# Side-chain replacements in an antibody Fv against a bacterial GIY-YIG domain-containing protein

Target, the GIY-YIG domain-containing protein: MEYYVYIIYNEVHDKYYIGQTYSLEKRITEHNLGLSKYTSKYIGGWKMIYSEKFQTREDAMKRERFLKKQKSKNFYRKLANQFMGN

Starting Fv: VH: QVQLQESGPGLVKPSETLSLTCSISGVSMSGTLWSWIRQSPGKGLEWIGYILSSGSTSYNPSLKSRLTISVDTSKNQFSLKITSVTAADTAVYYCASKSYKGYGLRNYWGQGTPVTVSS VL: EIVLTQSPATLSVSPGGRASLSCRASQSIYSYLSWYQQKPGQAPRLVIYGASNRATDISPRFSGSRSGTDFNLTISRMQSGDFAVYFCQQDYGFHYTFGQGTKLEIK

The predicted pose of the binder on its target:
């Protein structure tokens, strides 16, 4: 069972969102179709700029809480740059 | 009808500043990436950068030190400046937009304006 | 920098035939790949976005697909207006890049 923590970014609105999912491609599609309460204000234009795989839901939840606590565009962009640069 | 139109000098001397304006009609500037792209003869397309109506920008790293993109929402315009130009900056310059209606991508381009850097 | 490599550089197809154009990304870009058509003297025109979604008013003869970092544009029943240069472009990274183009010409 795969658990993912992710960051999505909407360039046209300059907004970040952090979440957790078992399927990255299904989840990004849901966000872009406005099927998520948390991002439905900005339908379309979401892209997956960071993801991290975990063996357990508990570890994924810990990581998600840590990322959400940062509340910093600079932090998220730096993390995403390292992820995409690899 | 959405229209984008580039304007500015077609000839620029080496070491001087290339300056272009894109005029926009038929669409709101908010919620849209306003981009500059260039195409040199015999080479491909090169993304220069974009600006949001808020003034927030993203620049091609190879051009960033010479590059300024600005927006004036009261005039429905955005602009490009590239300083210290050389022959390598000779190209057709396009402005373009990227936005969404639902999931669907909306993309409009200007007709392009040739700029030559020559003595 | 995310590099997009297009192949072939030139593709010759008879009218009514089928064309398949390739674009390979140097890293994962998920499905954030667009295809543009450019005719001489004109600006590029969006044909496909998100790897497989047709842009407004684009014929169903155009289709896009993705397998990992390999992307394809397929044009069936080639018409005279389909002969042009085609570029792929990624908008996954914070800095967009284009492929070098494939010229699709009449055989």
């Amino acid at each position: 069972m795969e658990y993912y923590v992710y960051i999505i970014y909407n360039e046209v609105h300059d907004k970040y969102y952090i979440g957790q999912t078992y399927s990255l491609e299904k989840r990004i599609t849901e966000h872009n179709l406005g099927l998520s309460k948390y991002t439905s204000k900005y339908i379309g234009g979401w892209k997956m700029i960071y993801s991290e795989k975990f063996q357990t839901r508990e570890d994924a939840m810990k990581r998600e809480r840590f990322l959400k606590k940062q509340k910093s565009k600079n932090f998220y962009r730096k993390l995403a740059n390292q992820f995409m640069g690899n | 009808q959405v229209q984008l139109q580039e304007s500015g000098p077609g000839l620029v001397k080496p070491s001087e500043t290339l300056s272009l304006t894109c005029s926009i009609s038929g669409v709101s500037m908010s919620g849209t990436l306003w981009s500059w792209i260039r195409q040199s003869p015999g080479k491909g397309l090169e993304w220069i950068g974009y600006i949001l109506s808020s003034g927030s920008t993203s620049y091609n790293p190879s051009l960033k030190s010479r590059l300024t993109i600005s927006v004036d929402t009261s005039k429905n315009q955005f602009s490009l400046k590239i300083t210290s130009v050389t022959a390598a900056d000779t190209a057709v310059y396009y402005c373009a937009s990227k936005s969404y209606k639902g999931y669907g991508l909306r993309n409009y381009w200007g007709q392009g304006t040739p700029v030559t850097v020559s003595s | 920098e995310i590099v997009l490599t297009q192949s072939p550089a030139t593709l010759s197809v008879s009218p009514g035939g089928r064309a398949s154009l390739s674009c390979r990304a140097s890293q994962s870009i998920y499905s954030y790949l667009s295809w543009y058509q450019q005719k001489p003297g004109q600006a590029p025109r969006l044909v496909i976005y998100g790897a497989s979604n047709r842009a407004t008013d684009i014929s169903p003869r155009f289709s896009g697909s993705r397998s990992g970092t390999d992307f394809n544009l397929t044009i069936s029943r080639m018409q005279s207006g389909d002969f042009a240069v085609y570029f792929c472009q990624q908008d996954y990274g914070f800095h967009y890049t284009f492929g070098q183009g494939t010229k699709l010409e009449i055989k």

The site comprises target strand residues Y9, D14, Y16 and K47–I49, loop residues E11–H13 and I43–W46, and helical residues between R77 and G85. Initially, VH covers E11, V12, G44 and G45, while VL hydrogen-bonds along W46–M48 and reaches the helix. Binder residues are labelled VH or VL and numbered sequentially along each chain. All structures and binding effects are computed; none is measured experimentally.

## VH T32->R

In silico, VH T32->R should leave affinity essentially unchanged. Threonine and arginine at this CDR-H1 position both merely graze target V12, so the added charge apparently finds no partner. The starting design remains the parent sequence.

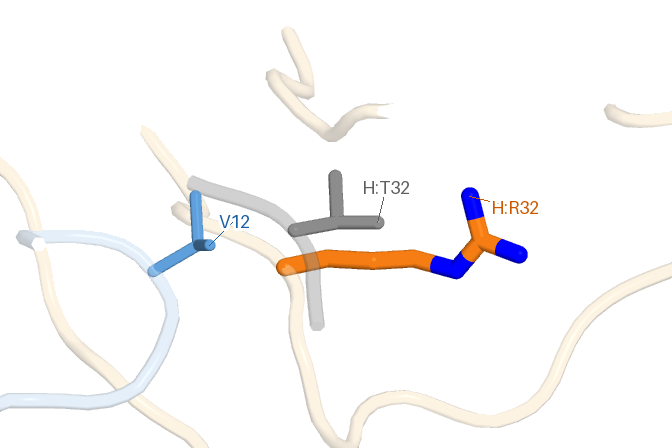
VH T32->R near target V12, with the old side chain gray, the new one orange and target residues blue. Here and below, any dashes link polar atoms that lie close in one sampled model; the text follows the consensus of the predictions, so the two can differ.

## VL F94->Y

Taken on its own, VL F94->Y is predicted to disfavor binding strongly. The CDR-L3 phenylalanine nestles among target Y9, I49, R77, A80 and N81, whereas the mutant cannot be placed reliably. Burying a hydroxyl between strand and helix may be costly. Phenylalanine stays.

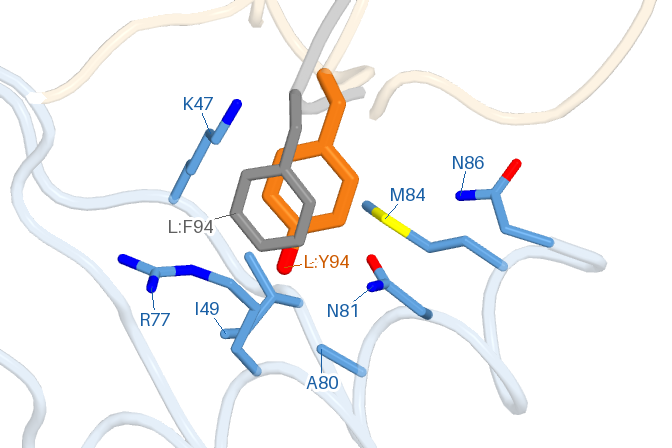
VL F94->Y with target I49, R77, A80, N81 and M84.

## VH Y103->L and VL Y32->L

Against the target, the VH Y103->L, VL Y32->L mutant is predicted to perform worse than the parent sequence. In CDR-H3, VH L103 keeps target L33 and exchanges N32 for I43. In CDR-L1, VL L32 still touches target K47 but cannot form tyrosine's hydrogen bonds to the W46 and M48 backbone. VL Q27 also loses its bond to target M84, while VL Y30 gains contact with target E25. The lost bonds may matter, but neither replacement is isolated, and neither is kept.

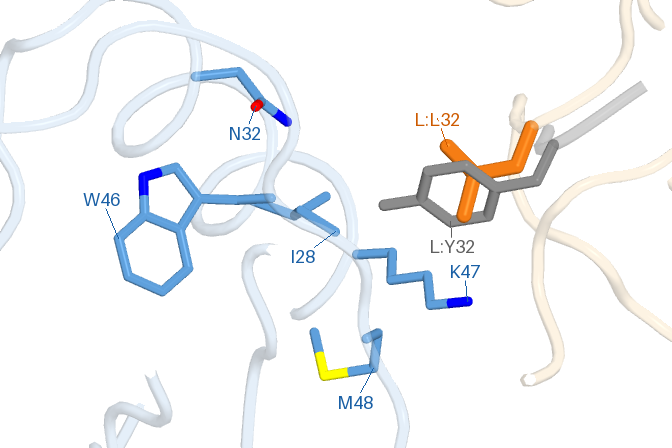
VL Y32->L with target W46, K47 and M48.

## VH G102->L

Carrying VH G102->L, the binder is expected to bind far worse than the parent sequence. This CDR-H3 glycine lightly brushes target I43 and G44, and the mutant has no dependable binding geometry. Leucine may crowd the interface or disturb a turn that needs glycine's flexibility. Glycine is retained.

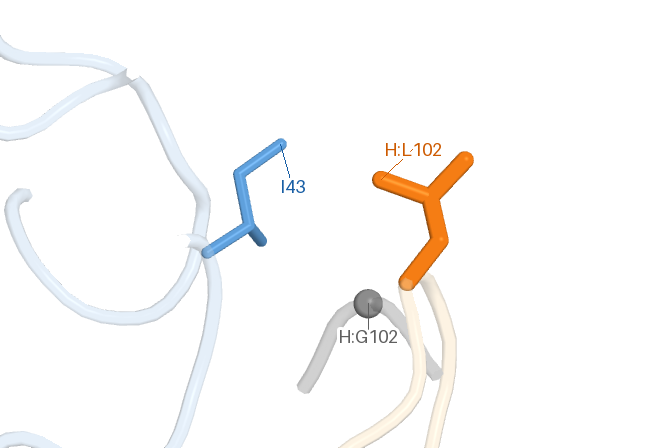
VH G102->L, overlaid on the parent pose, beside target I43.

## VH Y100->F and VL Y96->N

Once VH Y100->F and VL Y96->N are introduced, the Fv becomes a weaker predicted binder. In CDR-H3, phenylalanine preserves tyrosine's packing against target V12, G44 and G45. In CDR-L3, the shorter asparagine gives up both packing and a hydrogen bond with target E11. That loss is a plausible cause, although the pairing prevents attribution. Both replacements are dropped.

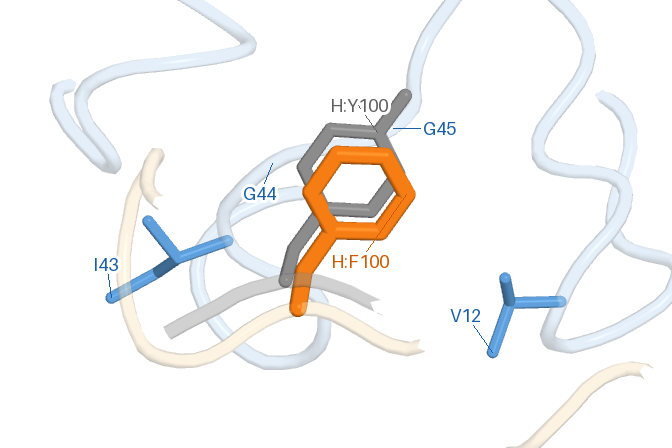
VH Y100->F with target V12, G44 and G45.

## VH Y100->E

Carrying VH Y100->E, the modelled complex appears far less stable than that of the parent sequence. Tyrosine lies across target V12, G44 and G45; with glutamate, no trustworthy pose emerges. A carboxylate probably suits this uncharged patch poorly, since it must shed water without a compensating charge. Tyrosine stays.

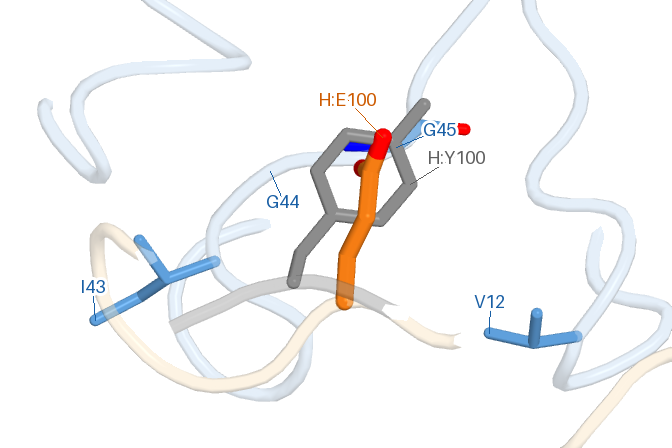
VH Y100->E with target V12, I43, G44 and G45.

## VH Y103->G and VL Y30->L

In silico, VH Y103->G with VL Y30->L should raise affinity for the target. Glycine gives up the ring's packing against target N32 and L33, and the CDR-L1 leucine only skims target M48, where tyrosine packs. Hydrogen bonds from VL Y32 to target W46 and from VL Y92 to target M48 also disappear. These contacts do not explain the gain, and neither replacement can be credited alone. Both enter the parent sequence.

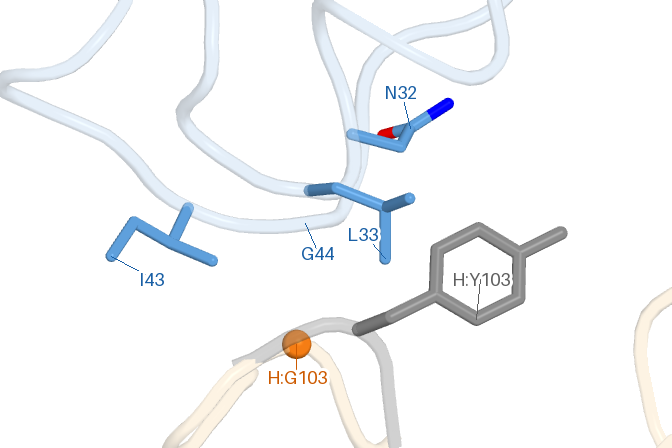
VH Y103->G with target N32, L33, I43 and G44.

## VL Y32->F

By itself, VL Y32->F appears to disfavor binding in the model. Phenylalanine rests against target W46 and K47 but lacks the hydroxyl that bonds to the M48 backbone. A ring of the same size apparently cannot repay that loss, even with a salt bridge gained between framework VL R66 and target E25. The parent sequence stands.

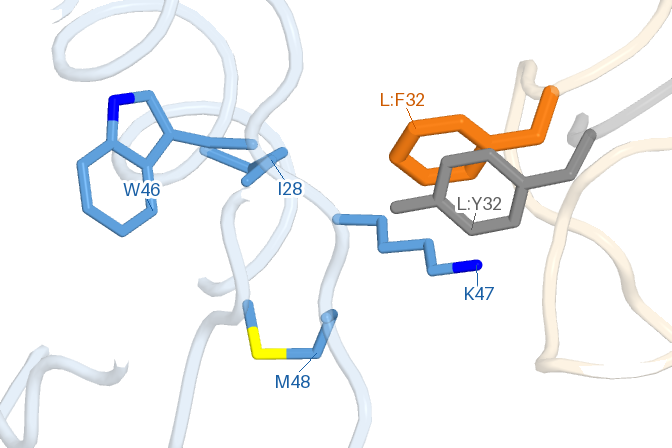
VL Y32->F with target W46, K47 and M48.

## VH L52->R

Against the target, the VH L52->R mutant is predicted to outperform the parent sequence. The CDR-H2 leucine simply packs against target V12 and D14. Arginine keeps the D14 contact, forms a salt bridge with it, and hydrogen-bonds to target Y9 and the backbone of E11 and V12. Its positive, donor-rich tip likely complements this cluster of oxygens, outweighing a salt bridge lost between VH K98 and target E11. Arginine is carried forward.

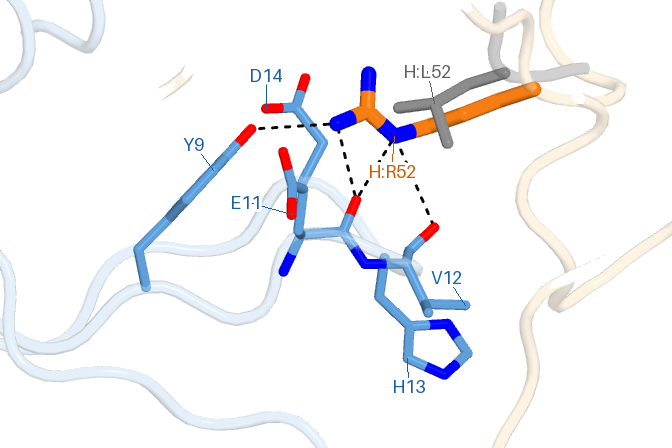
VH L52->R with target Y9, E11, V12 and D14.

## VH R52->V

With VH R52->V, the binder is expected to bind far worse than the parent sequence. Valine touches target D14 but supplies none of arginine's polar interactions, and VH L33 loses its packing against target V12. The salt bridge from VH K98 to target E11 returns, apparently without compensating. Arginine stays.

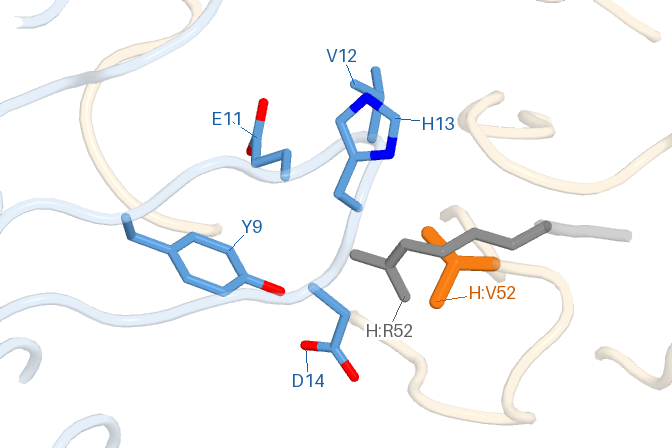
VH R52->V with target Y9, E11, V12 and D14.

## VH Y100->T and VL Y92->W

Once VH Y100->T and VL Y92->W are introduced, predicted binding weakens. Threonine contacts target G44 and G45 but no longer V12. The CDR-L3 tryptophan keeps the main-chain bond to target K47 and packing against M84, adding contact with F83 and a bond to the M48 backbone. Any benefit from tryptophan could be masked by the loss at V12. Neither replacement is kept.

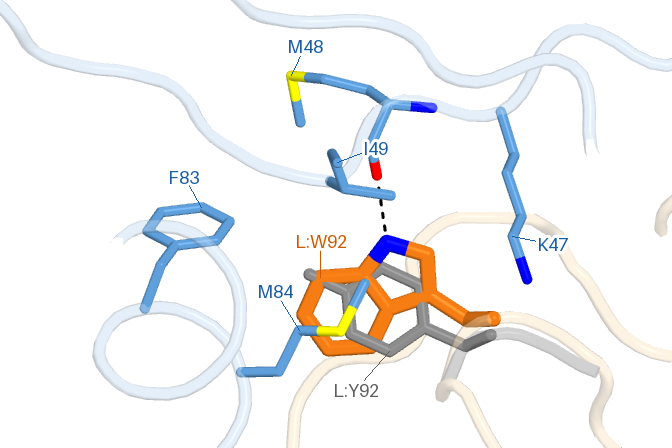
VL Y92->W with target K47, M48, F83 and M84.

## VH Y100->I

Carrying VH Y100->I, the computed complex appears less stable than that of the parent sequence. Isoleucine likewise retains target G44 and G45 while losing V12. This single replacement suggests that hydrophobicity is insufficient without the reach of a large ring. Tyrosine remains.

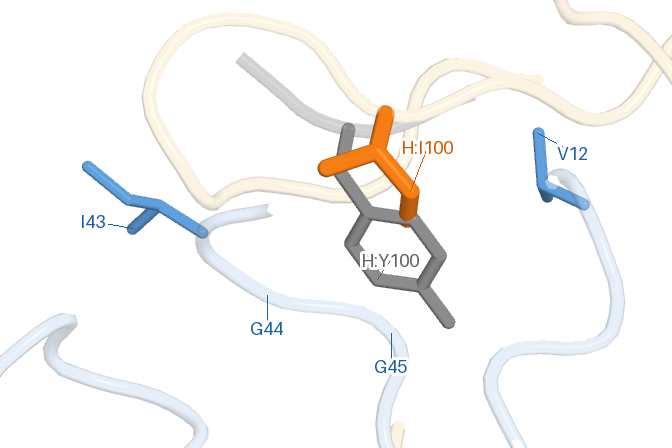
VH Y100->I with target V12, G44 and G45.

## VH Y50->D and VH Y100->H

In silico, VH Y50->D with VH Y100->H should lower affinity. In CDR-H2, aspartate forfeits tyrosine's packing and hydrogen bond with target E11, while histidine loses target V12. VH R52 loses its salt bridge to target D14, and VL D91 lies near the like-charged target E11. New polar contacts from VH S56 and VH K98 seem insufficient to compensate. The individual effects are unresolved, and the pair is dropped.

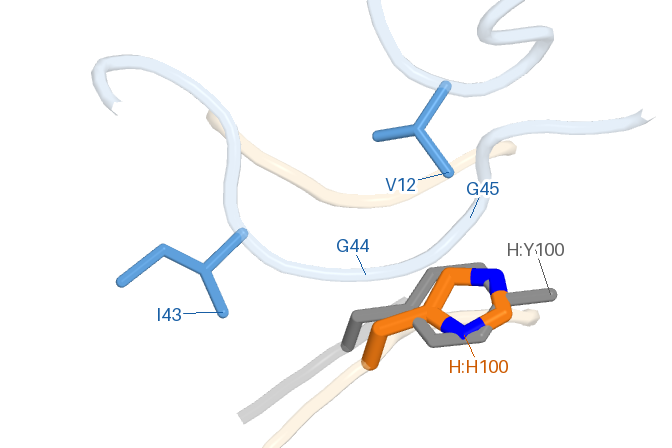
VH Y100->H with target V12, G44 and G45.

## VL Y32->W

Taken on its own, VL Y32->W is predicted to favor binding. Tyrosine contacts target K47 and bonds to the M48 backbone, whereas tryptophan spreads over G45, W46 and K47. Unlike phenylalanine, the broader indole may cover enough surface to repay the missing bond, although VL G93 also loses its main-chain bond to target K47. Tryptophan joins the parent sequence.

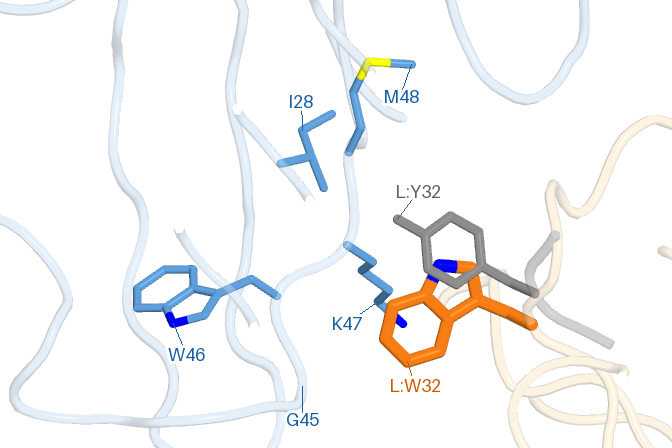
VL Y32->W with target G45, W46, K47 and M48.

## VH G103->S and VL W32->Q

The VH G103->S, VL W32->Q mutant is computed to perform worse against the target than the parent sequence. Serine, like glycine, makes only glancing contacts around target I43 and G44. Glutamine scarcely reaches target W46 and K47, and VL Y92 loses its bond to the target M48 backbone. Removing the indole is a likely cause, though serine may contribute. Neither is kept.

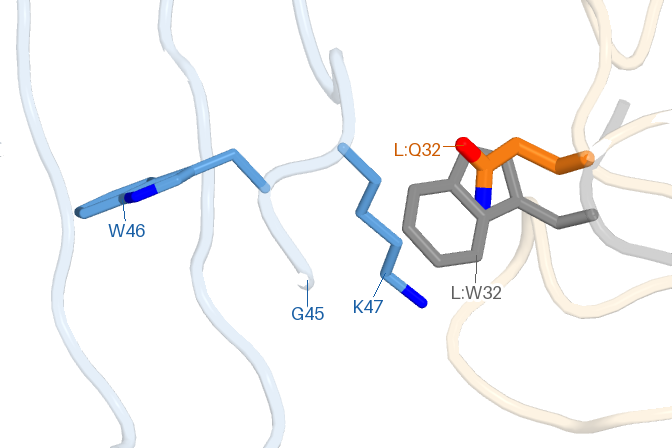
VL W32->Q with target G45, W46 and K47.

## VL Y92->F

Carrying VL Y92->F, the binder is predicted to bind worse than the parent sequence. The main-chain bond to target K47 and packing against M84 persist, but the bond to the M48 backbone disappears, suggesting that the hydroxyl is useful. VH R52 also loses its bond to target V12. Tyrosine is retained.

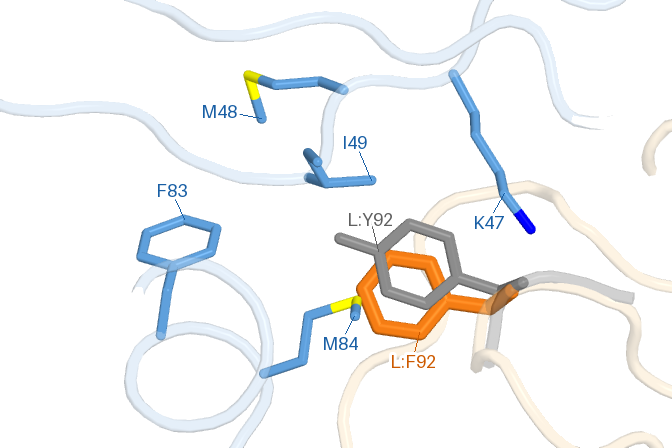
VL Y92->F with target K47, M48 and M84.

## VL F94->L

Once VL F94->L is introduced, the Fv is expected to become a much weaker binder. Phenylalanine here contacts target Y9, R77, A80, N81 and M84, whereas leucine packs only against N86. Together with the tyrosine mutant, this suggests a pocket that needs both a flat ring and a nonpolar tip. Phenylalanine stays.

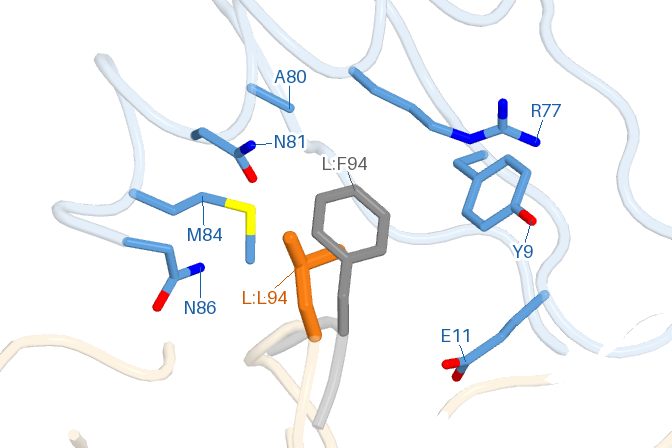
VL F94->L with target Y9, R77, A80, N81, M84 and N86.

## VH L33->S

With VH L33->S, the modelled complex appears far less stable than that of the parent sequence. The CDR-H1 leucine covers target E11 and V12; serine hardly reaches V12. VH R52 loses its bond to target V12, and VL D91 sits near the like-charged target E11. Leucine probably provides nonpolar cover that new polar contacts from VH S56 and VH K98 cannot replace, and it is retained.

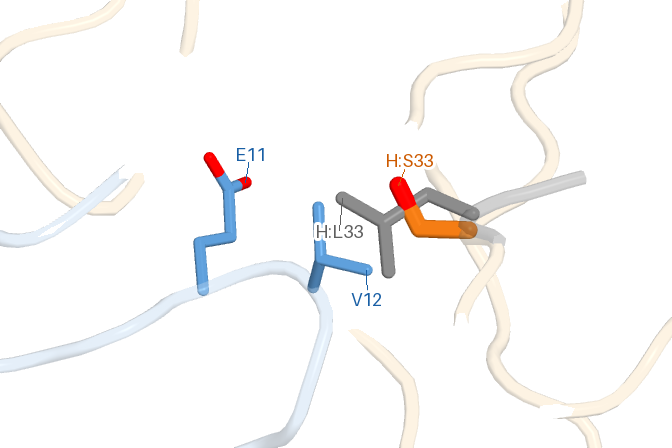
VH L33->S with target E11 and V12.

## Combined design: VH L52->R, VH Y103->G, VL Y30->L and VL Y32->W

The best design overall is predicted to bind far better than the starting Fv, with a confidently modelled interface.

Final Fv: VH: QVQLQESGPGLVKPSETLSLTCSISGVSMSGTLWSWIRQSPGKGLEWIGYIRSSGSTSYNPSLKSRLTISVDTSKNQFSLKITSVTAADTAVYYCASKSYKGGGLRNYWGQGTPVTVSS VL: EIVLTQSPATLSVSPGGRASLSCRASQSILSWLSWYQQKPGQAPRLVIYGASNRATDISPRFSGSRSGTDFNLTISRMQSGDFAVYFCQQDYGFHYTFGQGTKLEIK

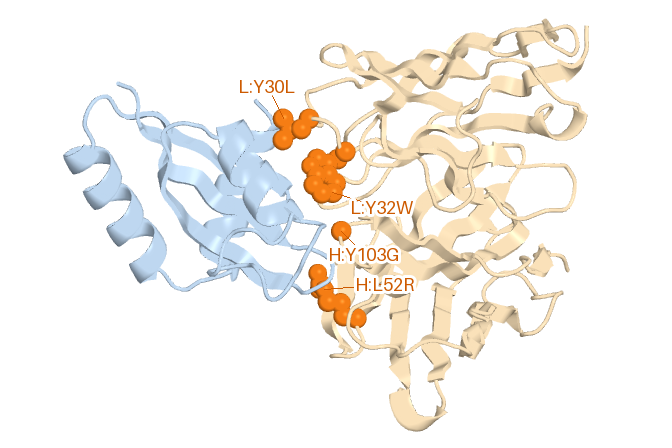
The final complex, with the target pale blue, the binder pale orange and side chains differing from the start as orange spheres.

## What the target wants from a binder

Around target Y9–D14, the predictions favor arginine at VH 52 for charge pairing and hydrogen bonds, supported by nonpolar VH L33. VH Y50 and VL Y96 hydrogen-bond to target E11, although evidence for their importance comes only from paired replacements.

Elsewhere they favor aromatics matched to each surface: VH Y100 spanning target V12, G44 and G45; VL W32 covering target G45–K47; VL Y92 bonding to target M48; and VL F94 between target Y9 and the helix. Glycine is preferred to leucine at VH 102, while VH G103 and VL L30 are supported only as a pair.

The predictions argue against aliphatic residues at VH 52, a small polar residue at VH 33, and acidic or branched residues at VH 100. Even conservative exchanges need care: phenylalanine is disfavored at VL 32 and VL 92, where tyrosine's hydroxyl has a backbone partner, yet strongly preferred to both tyrosine and leucine at VL 94.